Scientist: The target is a response regulator from Parasphingorhabdus sp., possibly just one domain, and the binder is an 87-residue minibinder.

Target: MARILIADDDALIGEVVSHILKERGHEVVVADDGAEALEMILLDRPDIIILDNLMPGLKGIEVFTRLQNRTTTATIPVIMLTAQTGRNHMVEAYDAGVTDYMTKPFEPACLADRISDIVDRKCRKLQSSEEPV

Starting binder: MSEEEKFRRLREIAKRHRSSYYVALSFAQGVFKDKPELIEEIKKELREAWAAFKKEVLNDPNKEKKIKAFFTREGRKVFELAKKAQQ

Computed backbone of the complex, before any changes:
């Protein structure tokens, strides 16, 4: 179980993704733009962020950059959703430190599976008392 | 054009426009895959969606604005139908 924030200005995407993630046992909060997302994250830190890059006002990459400038939010895993395709865009997102990257349109089950993988990695890391050497 | 081809064409148009309709339809396809007794209900919705697309979008010079609103509306119908089928 994880607390997940999704930021997307398309209300239907937020509803579909929220429905599937809640079926998987997660808590979900939906933000409709980048400024609202940033406010919600700072008020109540989520475990995982799903962030659309193209939103009105504050763009997803700008939200991500602001989160990285704060030690309390810099380590939150972020999945970036983007309409843009191409290897160069993916490399740029990973170089910026984004946890994962998905193109729109996406398969909702695939997104839910990636969330489960992130949760499983976090769970295993917390159960270990020693860092890998 | 066959019914299956009409559904495919509408889905591809939604995909090219990166519409939430594609996301909602993908969810619904997963739900109805396990419920073949309900497949006619989703087919009826898709037939109505195609008829509405021809009437409301293809014949309008402002189709770019209409495409987004059309797909959001139809995507919501598909999503609600799929949620109902899960219950």
């Amino acid at each position: 179980m994880a607390r997940i924030l999704i930021a997307d200005d398309d209300a239907l995407i937020g509803e579909v993704v929220s429905h599937i993630l809640k079926e998987r046992g997660h808590e979900v909060v939906v933000a409709d733009d980048g400024a609202e997302a940033l406010e919600m994250i700072l008020l109540d830190r989520p475990d995982i962020i799903i962030l659309d890059n193209l939103m009105p006002g504050l763009k997803g990459i700008e939200v991500f950059t602001r989160l990285q400038n704060r030690t309390t939010t810099a380590t939150i895993p972020v999945i970036m959703l983007t309409a843009q395709t191409g290897r160069n865009h993916m490399v740029e997102a990973y170089d910026a430190g984004v946890t994962d990257y998905m193109t729109k349109p996406f398969e909702p089950a695939c997104l839910a599976d990636r969330i489960s993988d992130i949760v499983d990695r976090k769970c295993r890391k917390l159960q270990s008392s020693e860092e890998p050497v | 054009m066959s019914e299956e081809e009409k559904f495919r064409r509408l889905r591809e148009i939604a995909k090219r426009h990166r519409s939430s309709y594609y996301v909602a339809l993908s969810f619904a396809q997963g739900v109805f895959k396990d419920k073949p007794e309900l497949i006619e209900e989703i087919k009826k919705e898709l037939r109505e969606a195609w008829a509405a697309f021809k009437k409301e979008v293809l014949n309008d010079p402002n189709k770019e604005k209409k495409i987004k609103a059309f797909f959001t509306r139809e995507g919501r119908k598909v999503f609600e139908l799929a949620k109902k089928a899960q219950q």

Where is the site?

Colleague: It spans the target's helical L12, I13, E15, V16, H19 and E23, the nearby D9 and D10, and the stretch from K104 to P108. Binder helices 1 and 3 face it. All structures and binding changes here are computed, not measured.

Scientist: The first round is G75D, in binder helix 3, where glycine grazes the target's L12. Is predicted binding stronger or weaker?

Colleague: Much weaker, with no reliable pose. A charged side chain probably fits poorly beside that leucine.

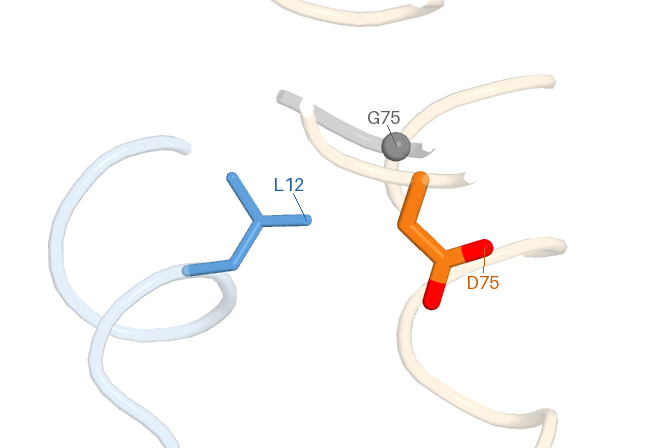
G75D beside the target's L12, with the old side chain gray, the new one orange and target residues blue. These views use one predicted model apiece and draw its polar contacts as dashes; the discussion ignores those that don't recur across predictions.

Scientist: K83E changes a helix 3 lysine that rests against the target's H19. What happens to complex formation?

Colleague: It is predicted to be strongly disfavoured, and no convincing pose emerges. The target's acidic E15 and E23 may repel another negative charge.

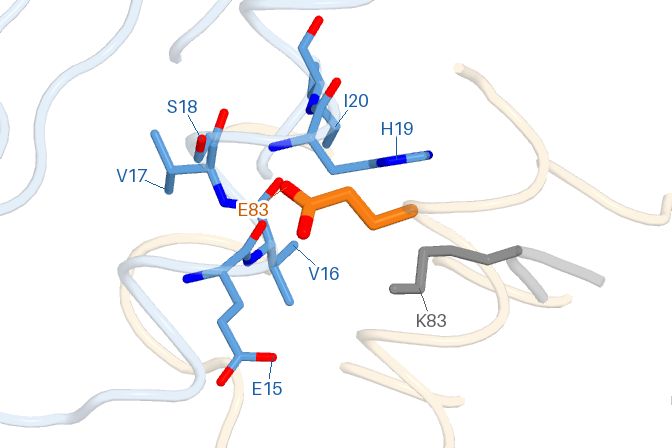
K83E overlaid on the parent's pose, with target residues E15 to I20.

Scientist: In helix 1, R18 touches the target's A83 and hydrogen-bonds to the backbone of its A83 and K104. Is binding lower or higher after R18S?

Colleague: Higher, by prediction, so this becomes the parent. Serine makes no lasting contact, but the binder's S19 now meets the target's P105. Perhaps losing the long arginine lets the helix settle better.

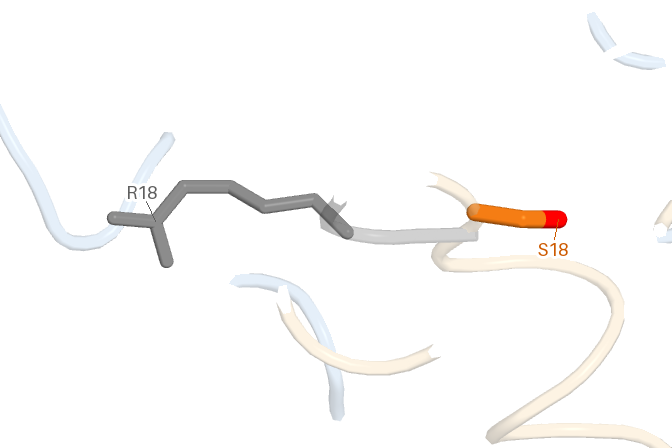
R18S, with no target residue close enough to draw.

Scientist: Q86, at the end of binder helix 3, hydrogen-bonds to the target's H19 and E23. Does Q86E bind more tightly or more loosely?

Colleague: It is expected to bind about as well, and the parent stays. Glutamate keeps the H19 bond, and the like charge near E23 seems tolerable.

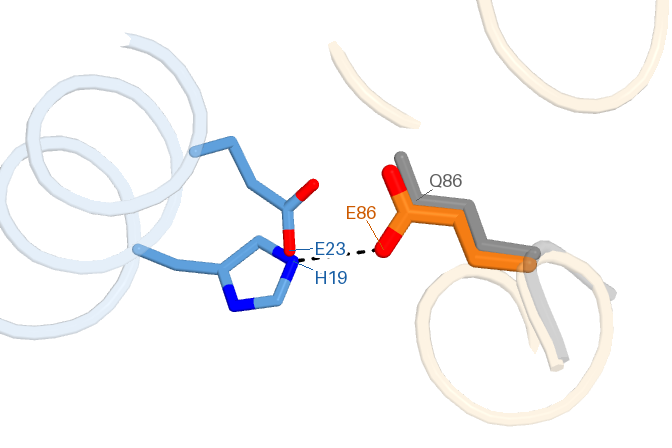
Q86E with the target's H19 and E23.

Scientist: And Q86H, replacing that same glutamine: stronger or weaker?

Colleague: Much weaker in the prediction. Histidine still bonds to the target's H19 and lies against E23, so the H19 bond alone is apparently insufficient. A rigid ring may fit less well than a flexible chain.

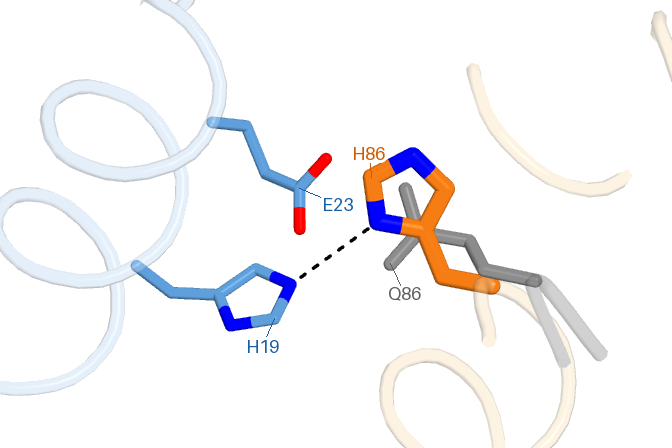
Q86H with the target's H19 and E23.

Scientist: K83A shortens the lysine lying on the target's H19. How does complex formation respond?

Colleague: It is predicted to be heavily disfavoured, without a dependable pose. Alanine adds no negative charge, which suggests the lysine itself supplies something useful.

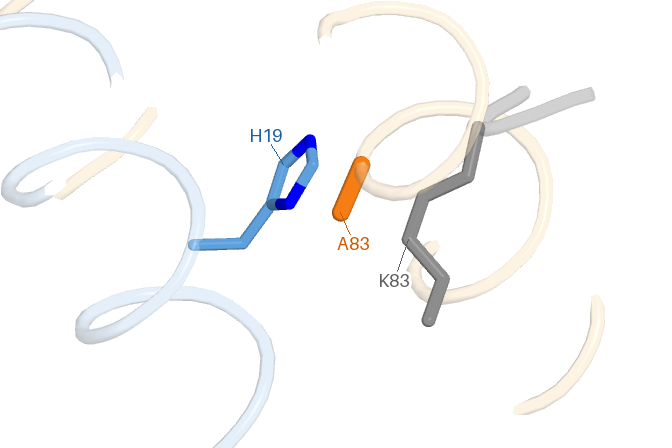
K83A overlaid on the parent's pose, with the target's H19.

Scientist: K83G removes that side chain entirely. Is binding lower or higher?

Colleague: Far lower, as modelled. Glycine holds no contact and the pose shifts. The binder's K15 and S19 leave the target's P105, and its Y22 loses a hydrogen bond to E107. All three replacements sacrifice both reach and positive charge, so either could matter.

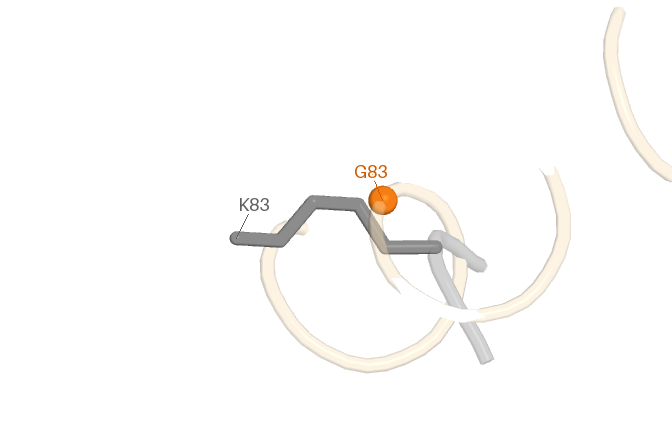
K83G, with no target residue close enough to draw.

Scientist: F79, in binder helix 3, covers the target's L12, E15, V16 and H19. Is F79I tighter or looser?

Colleague: Much looser, the prediction says. Isoleucine reaches only L12 and V16. The binder's V23 gains contact with I13 and its K83 forms a salt bridge with E15, but these apparently cannot replace the broad ring.

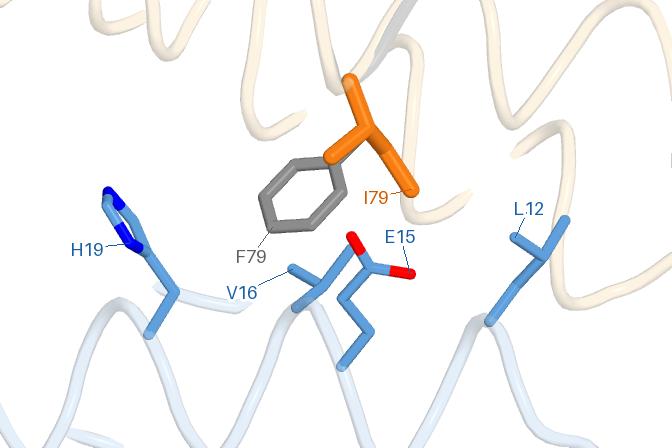
F79I with the target's L12, E15, V16 and H19.

Scientist: Y22, in binder helix 1, sits against the target's P105 and hydrogen-bonds to E107. Is Y22F stronger or weaker?

Colleague: Predicted stronger, and it joins R18S in the parent. The ring stays on P105 without the hydrogen bond. The binder's V23 gains the target's I13 and P105, and its K68 forms a salt bridge with D9, while its K15 leaves P105 and its S26 loses its E107 and P108 contacts. Dropping the hydroxyl may allow closer hydrophobic packing.

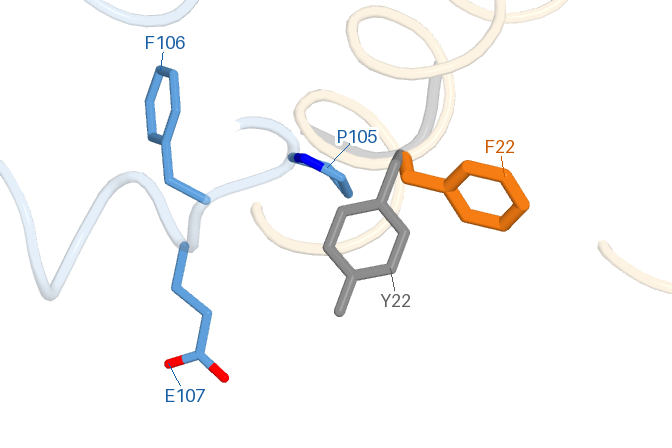
Y22F with the target's P105, F106 and E107.

Scientist: The binder's S26, in helix 1, now only brushes the target's F106, E107 and P108. What does S26F do to complex formation?

Colleague: It is predicted to be disfavoured. The ring contacts the target's P105, F106 and E107, and the binder's T72 reaches L12, while its K68 switches from D9 to D10. The bulk may nudge the binder out of position.

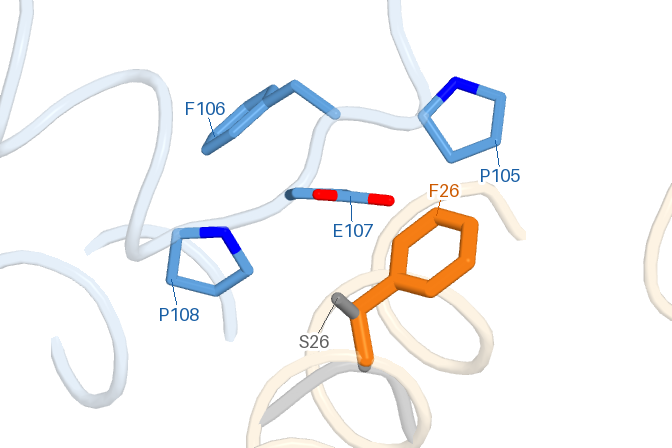
S26F with target residues P105 to P108.

Scientist: The binder's S20, also in helix 1, hydrogen-bonds to the target's D10 and touches L12 and I13. Is binding lower or higher after S20P?

Colleague: Essentially the same in the model, so serine stays. Proline touches all three without the hydrogen bond, though the binder's V23 loses I13. That bond looks dispensable.

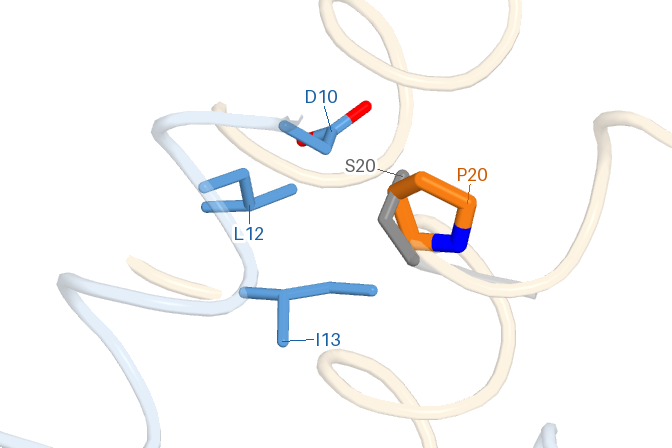
S20P with the target's D10, L12 and I13.

Scientist: F79Y adds a hydroxyl to the ring spanning the target's L12, E15, V16 and H19. Tighter or looser?

Colleague: Predicted looser. Tyrosine keeps those contacts and adds a hydrogen bond to H19, but the binder's V23 loses I13. Accommodating the hydroxyl may cost more than the bond returns.

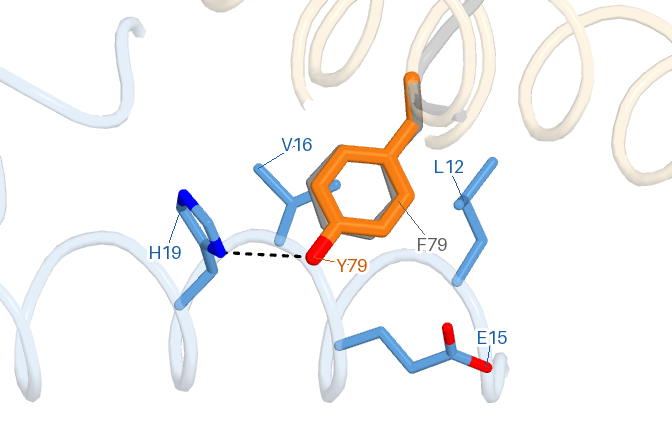
F79Y with the target's L12, E15, V16 and H19.

Scientist: Q86L puts leucine where glutamine bonds to the target's H19 and E23. Stronger or weaker?

Colleague: Much weaker, as computed. Leucine cannot make either bond and hardly reaches H19. The binder's K15 and S26 recover their earlier contacts, while its V23 and K68 lose those gained with Y22F. This spot seems to suit a flexible polar side chain.

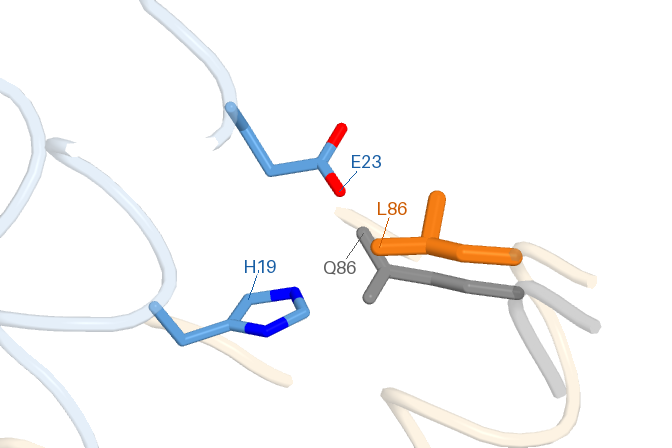
Q86L with the target's H19 and E23.

Scientist: S26M lengthens the serine skimming the target's F106, E107 and P108. What is the effect on complex formation?

Colleague: It is predicted to be strongly disfavoured. Methionine lies against E107 and the binder's K15 regains P105, but its V23 loses P105 and its K68 loses D9. Both larger residues disturb that salt bridge, suggesting limited room here.

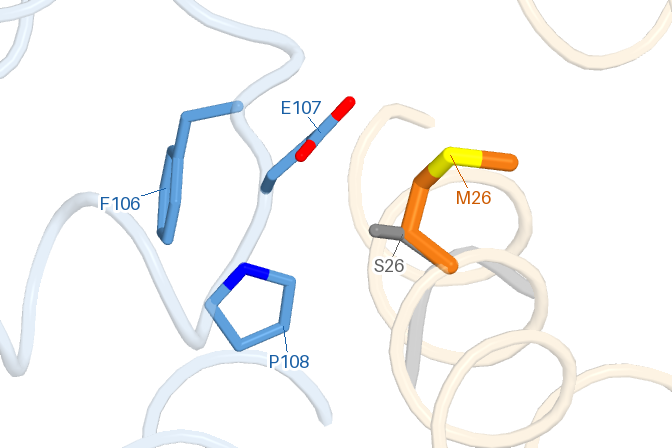
S26M with the target's F106, E107 and P108.

Scientist: W50, in binder helix 2, has no consistent target contact. Is binding lower or higher after W50F?

Colleague: Neither; the prediction is essentially level, and tryptophan stays. Phenylalanine also makes no lasting contact, probably explaining the indifference.

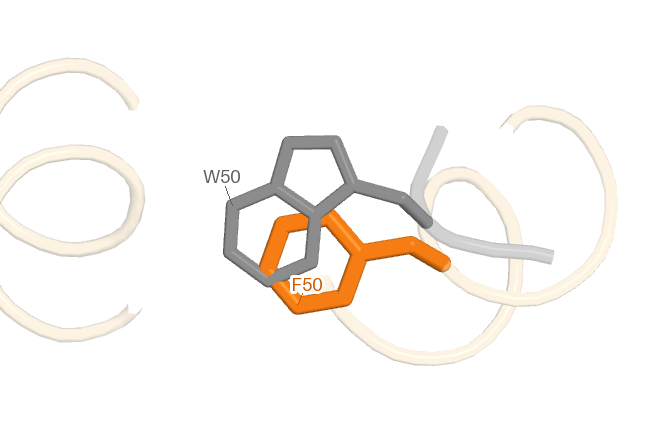
W50F, with no target residue close enough to draw.

Scientist: S20V replaces the serine that bonds to the target's D10 beside L12 and I13. Tighter or looser?

Colleague: It is expected to bind about as well, and is not carried forward. Valine touches all three, and the binder's R76 picks up L12. As with proline, compact packing seems able to replace the hydrogen bond.

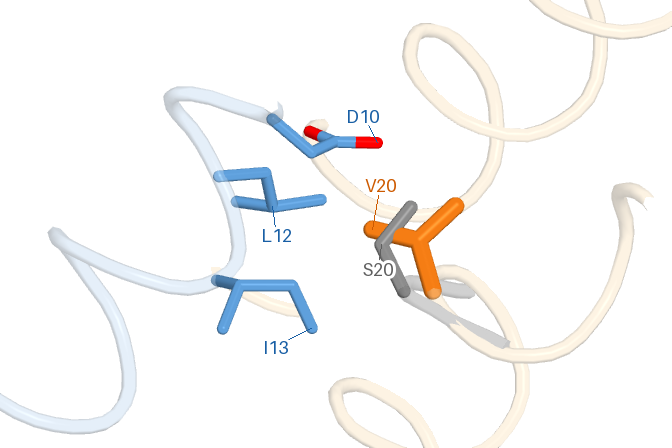
S20V with the target's D10, L12 and I13.

Scientist: Q29, in binder helix 1, makes no persistent contact with the target. Is Q29E stronger or weaker?

Colleague: About equal by prediction, leaving the parent unchanged. Glutamate doesn't engage the target either, so its charge presumably matters little.

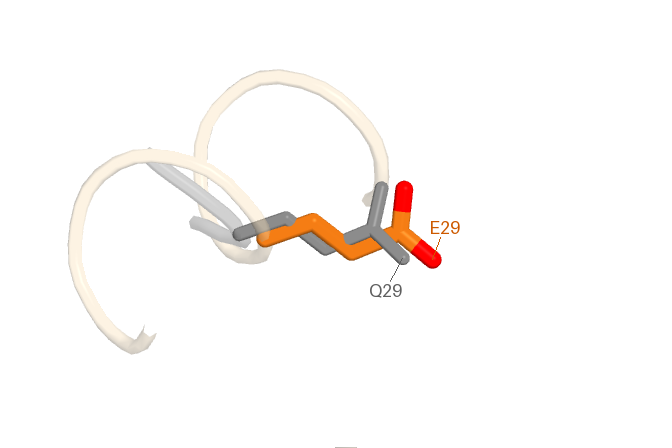
Q29E, with no target residue close enough to draw.

Scientist: A24, in binder helix 1, lightly touches the target's L12 and V16. How does A24N affect complex formation?

Colleague: It is predicted to be disfavoured. Asparagine presses against both and the binder's R76 gains L12, but its V23 loses V16. A larger polar group probably disrupts this hydrophobic patch.

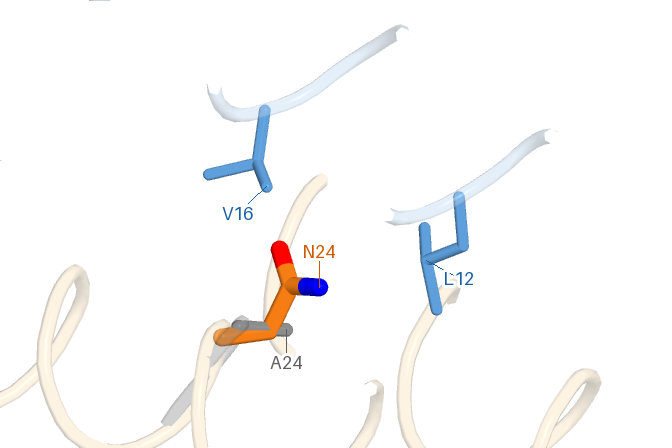
A24N with the target's L12 and V16.

Scientist: Which design comes out best overall?

Colleague: The one carrying R18S and Y22F, with a confidently modelled interface and predicted binding far better than at the start.

Final binder: MSEEEKFRRLREIAKRHSSSYFVALSFAQGVFKDKPELIEEIKKELREAWAAFKKEVLNDPNKEKKIKAFFTREGRKVFELAKKAQQ

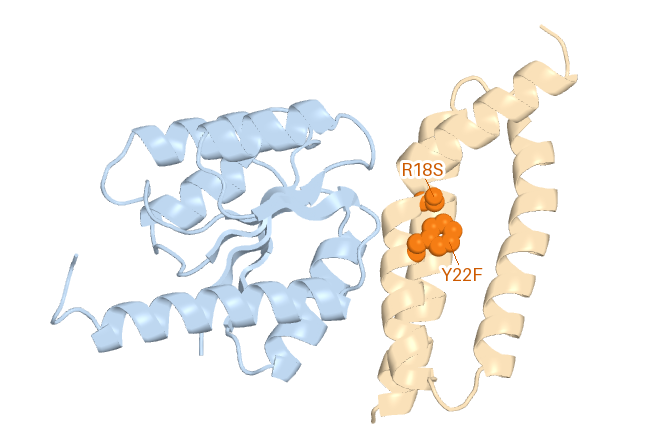
The final complex, with the target pale blue, the binder pale orange and the substituted side chains as orange spheres.

Scientist: So what does this target want from a binder?

Colleague: The predictions favour a hydrophobic centre: the binder's F79 across the target's L12, E15, V16 and H19, its F22 on P105, and its V23 and F27 over V16. Around that, they favour the binder's K83 against H19 and glutamine or glutamate at 86. The binder's K68 and R76 pair with the target's D9 and E15, though neither is tested by substitution, nor are V23 and F27.

On the binder, serine fares better than arginine at 18, and position 20 accepts serine, proline or valine. The predictions argue against aspartate at 75, asparagine at 24, bulk at 26, hydroxyls on the rings at 22 and 79, isoleucine at 79, histidine or leucine at 86, and giving up the lysine at 83. An extra hydrogen bond is no guarantee of better predicted binding.